Q: The target is an EAL domain-containing protein from Aeromonas: MINSFFVSNIEMGVHLEPVVRLKKNKVFGYEVLSRAKLKGAYDYELIFSSLTVKEQIILLEKQLDILFFLHGKSCPQKNELYYFINITRGLLSRDVISLLYRFSRYFNIALELDESEGDNFSPTELELLSYCKRCGMTIWLDDCNGTSELHSIWDGVKLDKQAFWSFFEESPSHFEKWLVSSLGRMLIVEGVAEQAHLDWLSRYPIFLGQGYYWPGRTLT

The starting design is a 63-residue minibinder: SEAKRREIAELMRQLMPVKARVLEMRAAGDESPASLAEIRRLVKRLFAIANRINELPDEIADE

Folding the sequences together gives this model.
Amino acid sequence: MINSFFVSNIEMGVHLEPVVRLKKNKVFGYEVLSRAKLKGAYDYELIFSSLTVKEQIILLEKQLDILFFLHGKSCPQKNELYYFINITRGLLSRDVISLLYRFSRYFNIALELDESEGDNFSPTELELLSYCKRCGMTIWLDDCNGTSELHSIWDGVKLDKQAFWSFFEESPSHFEKWLVSSLGRMLIVEGVAEQAHLDWLSRYPIFLGQGYYWPGRTLT
Amino acid sequence: SEAKRREIAELMRQLMPVKARVLEMRAAGDESPASLAEIRRLVKRLFAIANRINELPDEIADE
């Protein structure tokens, strides 16, 4: 089975990072990443936002095709796992949503949007995101830095590892305040790397985690 | 199951007013012992609701 593809003459492999249900230590889903082949190994993590829109669409199509081949094609019922797919606001279009919708019949799609573009969505963007939700997809804020006041469009939030480590090491009371303001959404804590993190998180209504405690895997 | 998915929706409806009240009381800045005790009580209820919401998808997945 061939799990590699090319974007602008760079050989790429799909990399899956597990998102884990903390209290059951059971996989909830995977973040879908791509890594470039360098010196015979898939070691270079691709920064999605550094690609052109055309390259991003190609990469998205290849990721979805590989996921379908590996996790959707042979399953007679919809796979219950969530697959976290990175997109930019610039990719939001009826055509891209139609592409995503075709695959959402086979597995759950969670769309991660980069926070660097902010929460000032246009009416058109809100309509397109709402359409994604009606198609059965969830909308996720990537790299939340622990600030309050999140737009109602976000179904889920991924707390950045730097923010998590700061809360864990320095400001537990600020974590509780952020958590209260964030509840009503699905929450993932990034950067979970050791048992002490898990023990601490068990005190709160946080059920999803991601990080070195559960290493990812490149499909090659 | 539909029953568990309906329970999630109901718990979400219960969660939002409790969350809103905690945020309102914190914004008011009343640090009296009575106010702080009530905030603590509401946060405890909020966390209990959130924990139940978190557990239900696991139960559905295990079916």
């Amino acid at each position: 089975m061939i799990n590699s593809f090319f974007v602008s003459n760079i050989e790429m492999g799909v990399h899956l990072e597990p998102v884990v249900r903390l209290k059951k230590n059971k996989v909830f889903g995977y973040e879908v990443l791509s890594r470039a082949k360098l010196k015979g190994a898939y070691d270079y993590e691709l920064i999605f936002s550094s690609l052109t829109v055309k390259e991003q669409i190609i990469l998205l199509e290849k990721q979805l095709d590989i996921l379908f081949f590996l996790h959707g094609k042979s399953c007679p019922q919809k796979n219950e796992l969530y697959y976290f797919i990175n997109i930019t606001r610039g990719l939001l279009s009826r055509d891209v949503i139609s592409l995503l919708y075709r695959f959402s019949r086979y597995f759950n799609i969670a769309l991660e949007l980069d926070e660097s573009e902010g929460d000032n969505f246009s009416p058109t963007e809100l309509e397109l995101l709402s359409y994604c939700k009606r198609c059965g997809m969830t909308i996720w804020l990537d790299d939340c830095n622990g600030t309050s006041e999140l737009h109602s469009i976000w179904d889920g939030v991924k707390l950045d590892k730097q923010a998590f480590w700061s809360f864990f090491e320095e400001s537990p009371s600020h974590f509780e305040k952020w958590l209260v303001s964030s509840l009503g959404r699905m929450l993932i804590v990034e950067g979970v790397a050791e048992q002490a993190h898990l023990d601490w998180l068990s005190r709160y209504p946080i059920f999803l985690g991601q990080g070195y405690y559960w290493p990812g895997r490149t499909l090659t | 199951s539909e029953a568990k998915r309906r329970e999630i929706a109901e718990l979400m409806r219960q969660l939002m007013p409790v969350k809103a009240r905690v945020l309102e009381m914190r914004a008011a800045g009343d640090e009296s012992p009575a106010s702080l005790a009530e905030i603590r009580r509401l946060v405890k209820r909020l966390f209990a609701i959130a924990n139940r919401i978190n557990e239900l998808p696991d139960e559905i997945a295990d079916e």

How does it sit?

A: Two helices meet the target. The first lies along target residues Glu176 to Arg185; the second shares that patch and reaches Pro205, Phe207 and a basic stretch from Arg21 to Lys26. All structures and binding changes here are computed, with no confirmation by measurement.

Q: Binder Asp58 forms a salt bridge with target Arg21 and touches Lys24. Is Asp58 to Thr predicted to make a weaker binder?

A: Yes, weaker. Thr58 hydrogen-bonds to target Arg21 but leaves Lys24, suggesting that this basic patch prefers a negative charge.

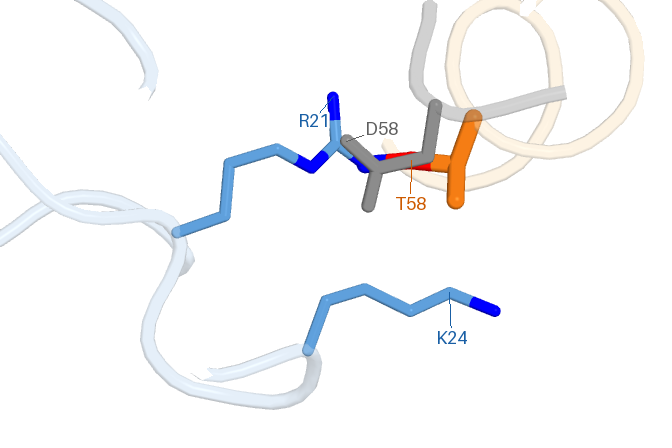
Asp58 to Thr beside target Arg21 and Lys24, with the old side chain gray, the new orange and target residues blue. Here and below, any dashes link polar atoms that lie close in one sampled model; the text follows the consensus of the predictions, so the two can differ.

Q: Binder Met12 rests on target Gly184. Does Met12 to His weaken or strengthen the predicted grip?

A: It weakens it. His12 still meets Gly184, but binder Leu15 loses target Leu183. Perhaps the rigid ring fits less easily than flexible methionine.

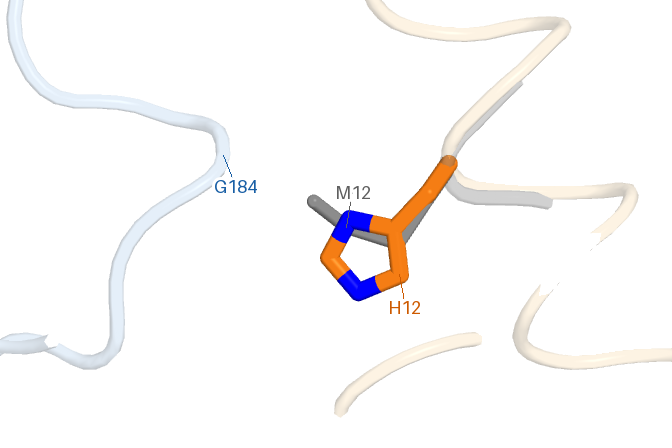
Met12 to His beside target Gly184.

Q: Binder Asp62 pairs with target Lys24 and Lys26. Is predicted binding enhanced by Asp62 to Phe?

A: No, diminished. The ring finds target Phe28 and Met186, which apparently does not repay two lost salt bridges.

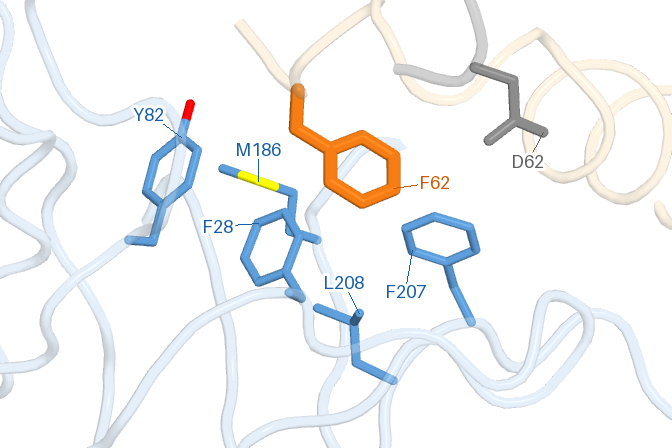
Asp62 to Phe near target Phe28 and Met186, with the old binder overlaid on the new pose.

Q: Binder Leu46 sits against target Val180 and Leu183. True or false: Leu46 to Gln weakens predicted binding.

A: True, greatly. No reliable placement emerges; a polar amide probably suits this greasy patch poorly.

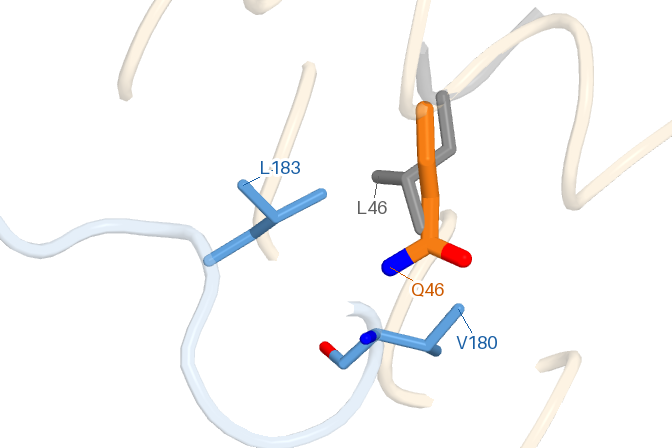
Leu46 to Gln, overlaid on the earlier pose, beside target Val180 and Leu183.

Q: Binder Asn51 hydrogen-bonds to target Lys23, and binder Asn54 to the backbone of target Pro205. What do Asn51 to Gln and Asn54 to Asp together do to complex formation?

A: It is predicted to be strongly disfavoured. Asp54 gains a salt bridge with target Arg21, but both original hydrogen bonds go, as do two salt bridges elsewhere. Neither edit can be blamed alone.

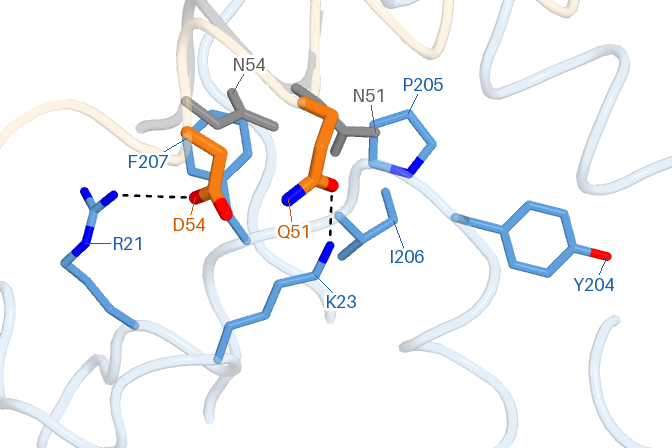
Asn51 to Gln and Asn54 to Asp near target Arg21, Lys23 and Pro205.

Q: Binder Leu23 touches target Ser181. Would Leu23 to Gln be expected to make a weaker binder?

A: Yes, weaker. Gln23 only grazes Ser181, so lost packing may be the cause.

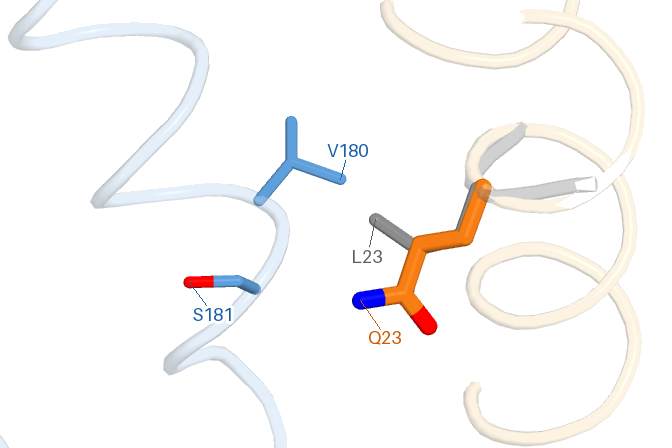
Leu23 to Gln beside target Val180 and Ser181.

Q: Binder Leu15 leans on target Leu183. Does Leu15 to Phe loosen or tighten the modelled grip?

A: It loosens it sharply. The binder's position becomes uncertain, possibly because the ring lacks room.

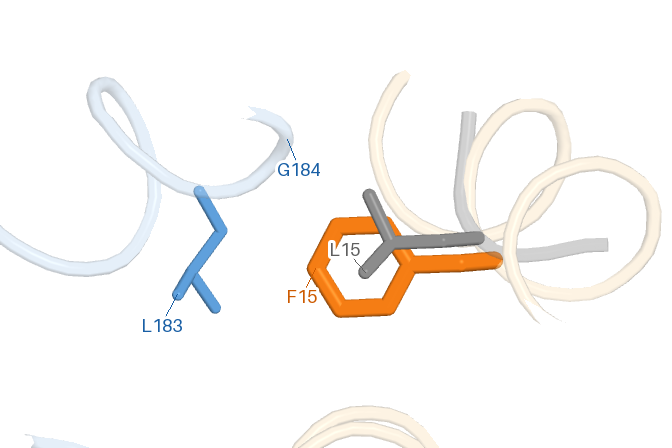
Leu15 to Phe, overlaid on the earlier pose, beside target Leu183 and Gly184.

Q: Binder Val43 scarcely reaches target Glu176 and Val180. Does Val43 to Tyr enhance predicted binding?

A: No, it is much diminished. Tyr43 contacts Val180, while binder Arg26 trades its salt bridge with target Glu176 for contact with Lys177. The large ring may crowd this corner.

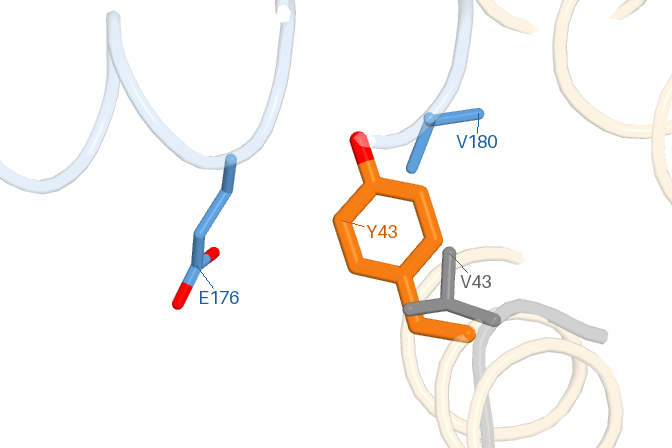
Val43 to Tyr beside target Glu176 and Val180.

Q: True or false: Leu46 to Val, shortening the binder side chain against target Val180 and Leu183, weakens predicted binding.

A: True, by a wide margin. Val46 merely brushes Leu183, so hydrophobicity without reach seems insufficient.

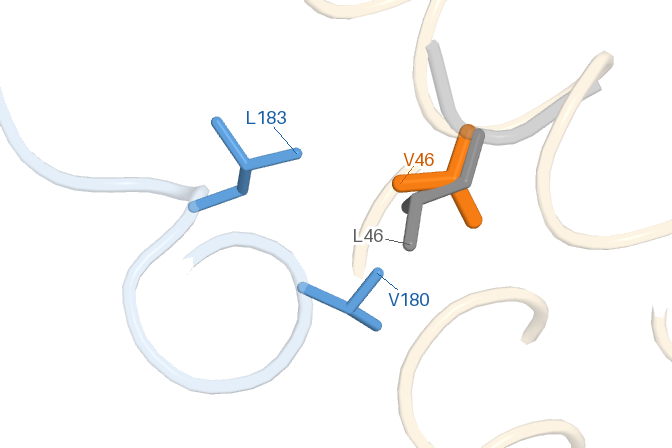
Leu46 to Val beside target Val180 and Leu183.

Q: Binder Arg26 pairs with target Glu176, and binder Leu46 covers target Val180 and Leu183. Predict how Arg26 to Tyr with Leu46 to Phe affects complex formation.

A: It is predicted to be heavily disfavoured. There is no dependable structure to interpret, and this round cannot separate the edits.

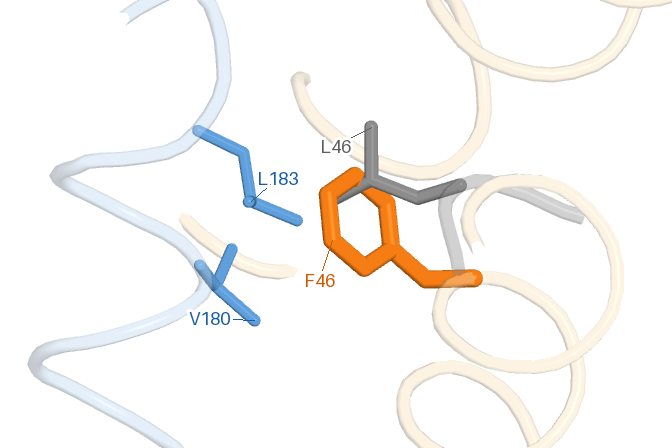
Leu46 to Phe beside target Val180 and Leu183.

Q: Is Arg26 to Trp, replacing the binder's salt-bridge partner for target Glu176, expected to make a weaker binder?

A: Not weaker; stronger, in the prediction, and it replaces the starting design as the current lead. Trp26 lies against target Lys177 and Val180, where its broad ring probably buries enough surface to outweigh the lost charge pair.

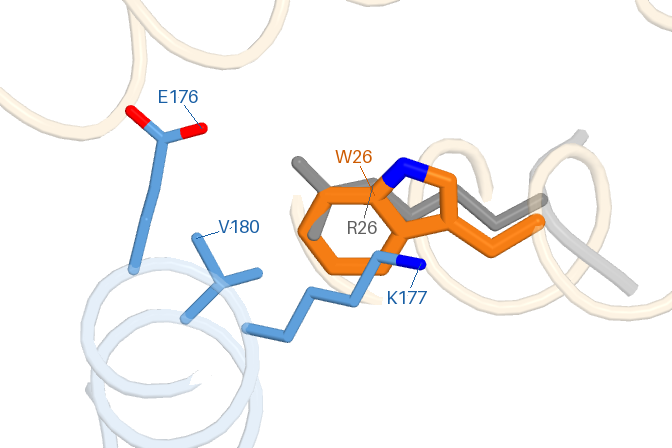
Arg26 to Trp beside target Glu176, Lys177 and Val180.

Q: In the current lead, Leu46 still covers target Val180 and Leu183. Does Leu46 to Phe alone weaken or strengthen the predicted grip?

A: It weakens it severely, leaving no trustworthy placement. Taken with glutamine and valine, this suggests the site needs both leucine's shape and its hydrophobicity.

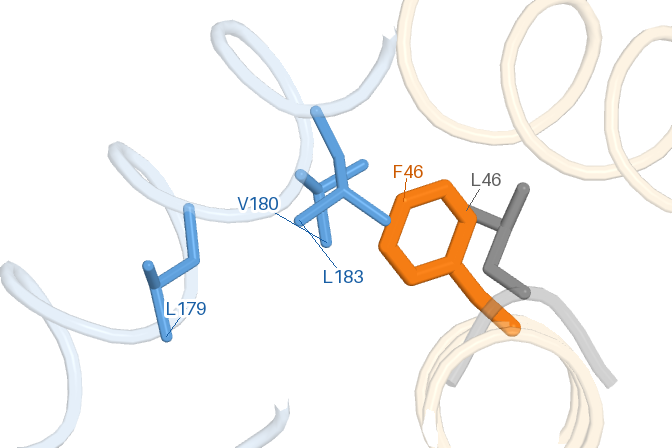
Leu46 to Phe beside target Leu179, Val180 and Leu183.

Q: Binder Leu15 touches target Leu183, and binder Lys19 hydrogen-bonds to the target backbone at Ser181 and Leu183. Is predicted binding enhanced by Leu15 to Val with Lys19 to Asn?

A: No, greatly diminished, and how it docks is unclear. Both shorter side chains may fall short of their partners, though either could be responsible.

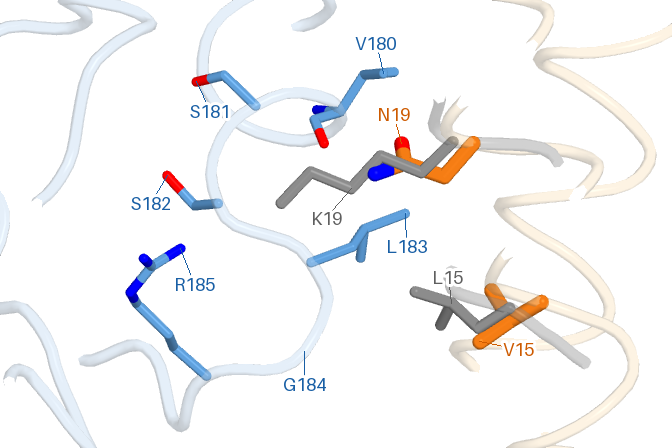
Leu15 to Val and Lys19 to Asn near target Ser181 and Leu183.

Q: Binder Pro17 has no consistent target contact, and Val43 just skims target Glu176 and Val180. True or false: Pro17 to Ser with Val43 to Ile weakens predicted binding.

A: False, it strengthens, and both edits join the current lead. Ile43 settles against both target residues, although binder Asn51 and Asn54 lose their hydrogen bonds to the target. Isoleucine may fill a gap too small for tyrosine, but Ser17, while still without steady contact, could contribute too.

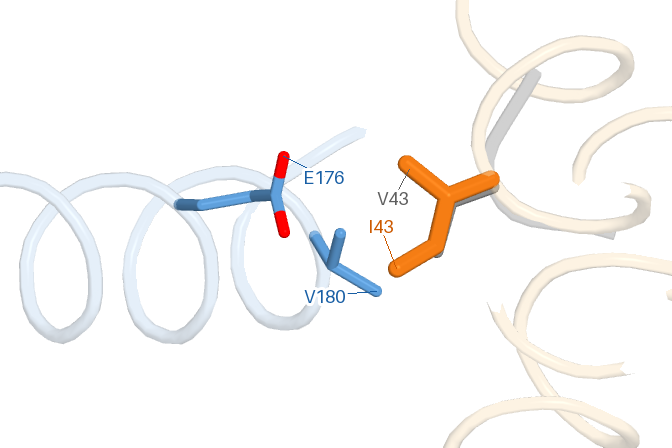
Val43 to Ile beside target Glu176 and Val180.

Q: Binder Trp26 covers target Lys177 and Val180. How does Trp26 to Met affect complex formation?

A: It is predicted to be disfavoured. Met26 hardly reaches Lys177 and loses Val180, which supports the value of tryptophan's broad surface.

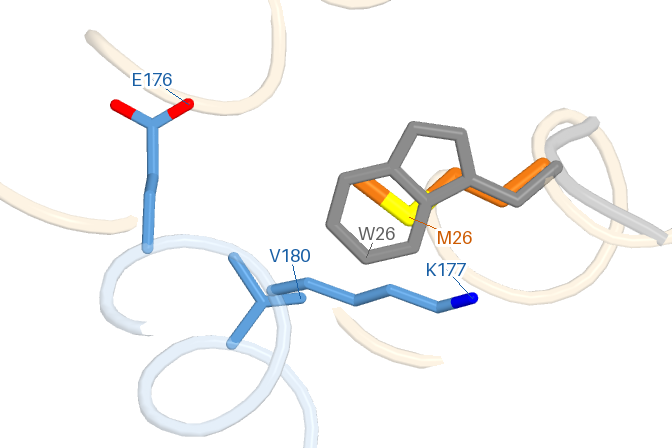
Trp26 to Met beside target Glu176, Lys177 and Val180.

Q: Binder Pro57 makes no lasting target contact. Is Pro57 to Arg predicted to make a weaker binder?

A: No, a stronger one, which becomes the current lead. Arg57 lies against target Met186 and Phe207, and binder Asn54 regains its hydrogen bond to target Pro205. The long side chain may supply packing, or removing proline may relax the helix.

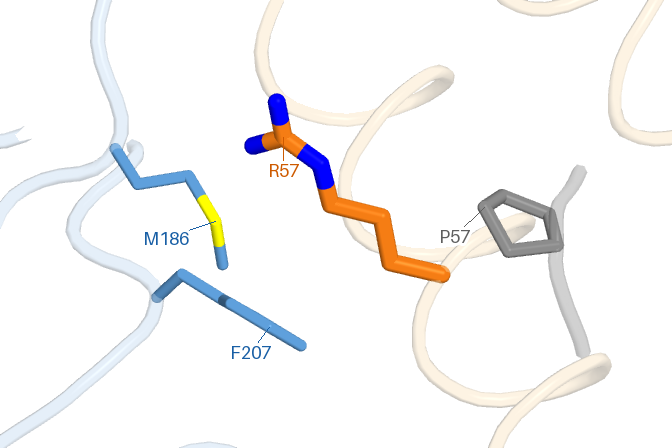
Pro57 to Arg beside target Met186 and Phe207.

Q: Binder Arg57 meets target Met186 and Phe207, and binder Ala61 touches target Arg21. Do Arg57 to Met and Ala61 to Leu weaken or strengthen the predicted grip?

A: Neither; it is essentially unchanged, so the current lead stays. Met57 keeps only Phe207, while Leu61 adds target Phe28 and Phe207. Gains and losses may cancel.

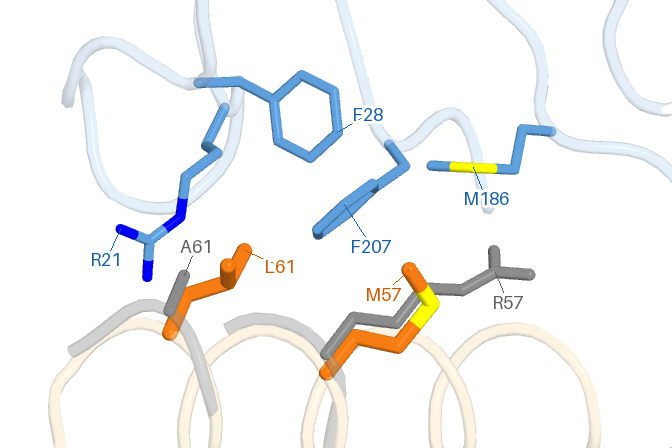
Arg57 to Met and Ala61 to Leu near target Arg21, Phe28, Met186 and Phe207.

Q: Binder Leu15 contacts target Leu183, while binder Asp58 pairs with target Arg21 and touches Lys24 and Phe207. Does Leu15 to Ile with Asp58 to Asn enhance predicted binding?

A: No, it is diminished. Ile15 retains Leu183, Asn58 replaces the salt bridge with a hydrogen bond, and binder Phe47 and Ala50 lose some packing. The lost charge echoes the threonine round, but neither edit is isolated.

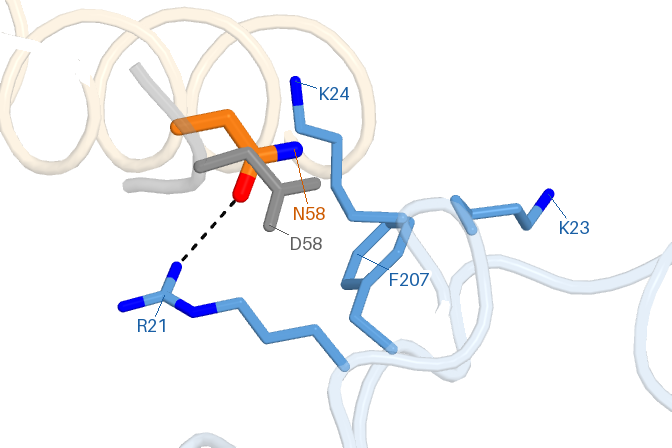
Asp58 to Asn near target Arg21, Lys24 and Phe207.

Q: Which design comes out best overall?

A: The one carrying Pro17 to Ser, Arg26 to Trp, Val43 to Ile and Pro57 to Arg, predicted to bind far better than the start: SEAKRREIAELMRQLMSVKARVLEMWAAGDESPASLAEIRRLIKRLFAIANRINELRDEIADE

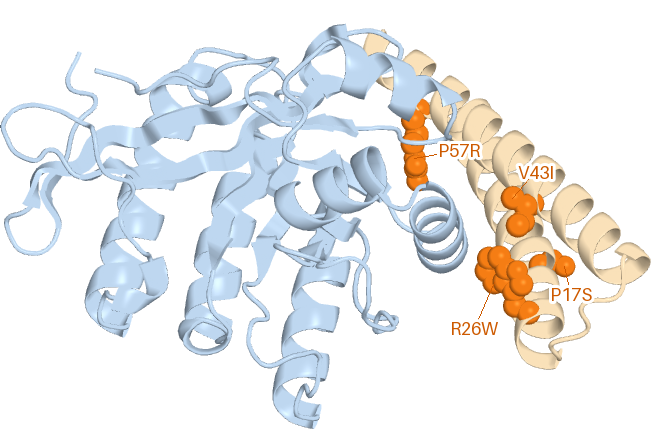
The whole final complex, with the target pale blue, the binder pale orange and changed side chains as orange spheres.

Q: What does this target want from a binder?

A: The predictions favour a closely fitted hydrophobic cover over target Val180 and Leu183, built from binder Leu15, Val22, Leu46, Phe47 and Ala50, and extended by Trp26 and probably Ile43. Around it, they favour keeping binder Met12 and Leu23, with Lys19 and Asn54 hydrogen-bonding to the target backbone, though those two are only edited alongside others. Farther along, they favour Arg57 against target Met186 and Phe207, and acidic side chains at binder positions 58 and 62 facing the target's basic stretch.

They argue against removing those charges, putting phenylalanine at binder position 15 or tyrosine at 43, and making Leu46 shorter, bulkier or polar.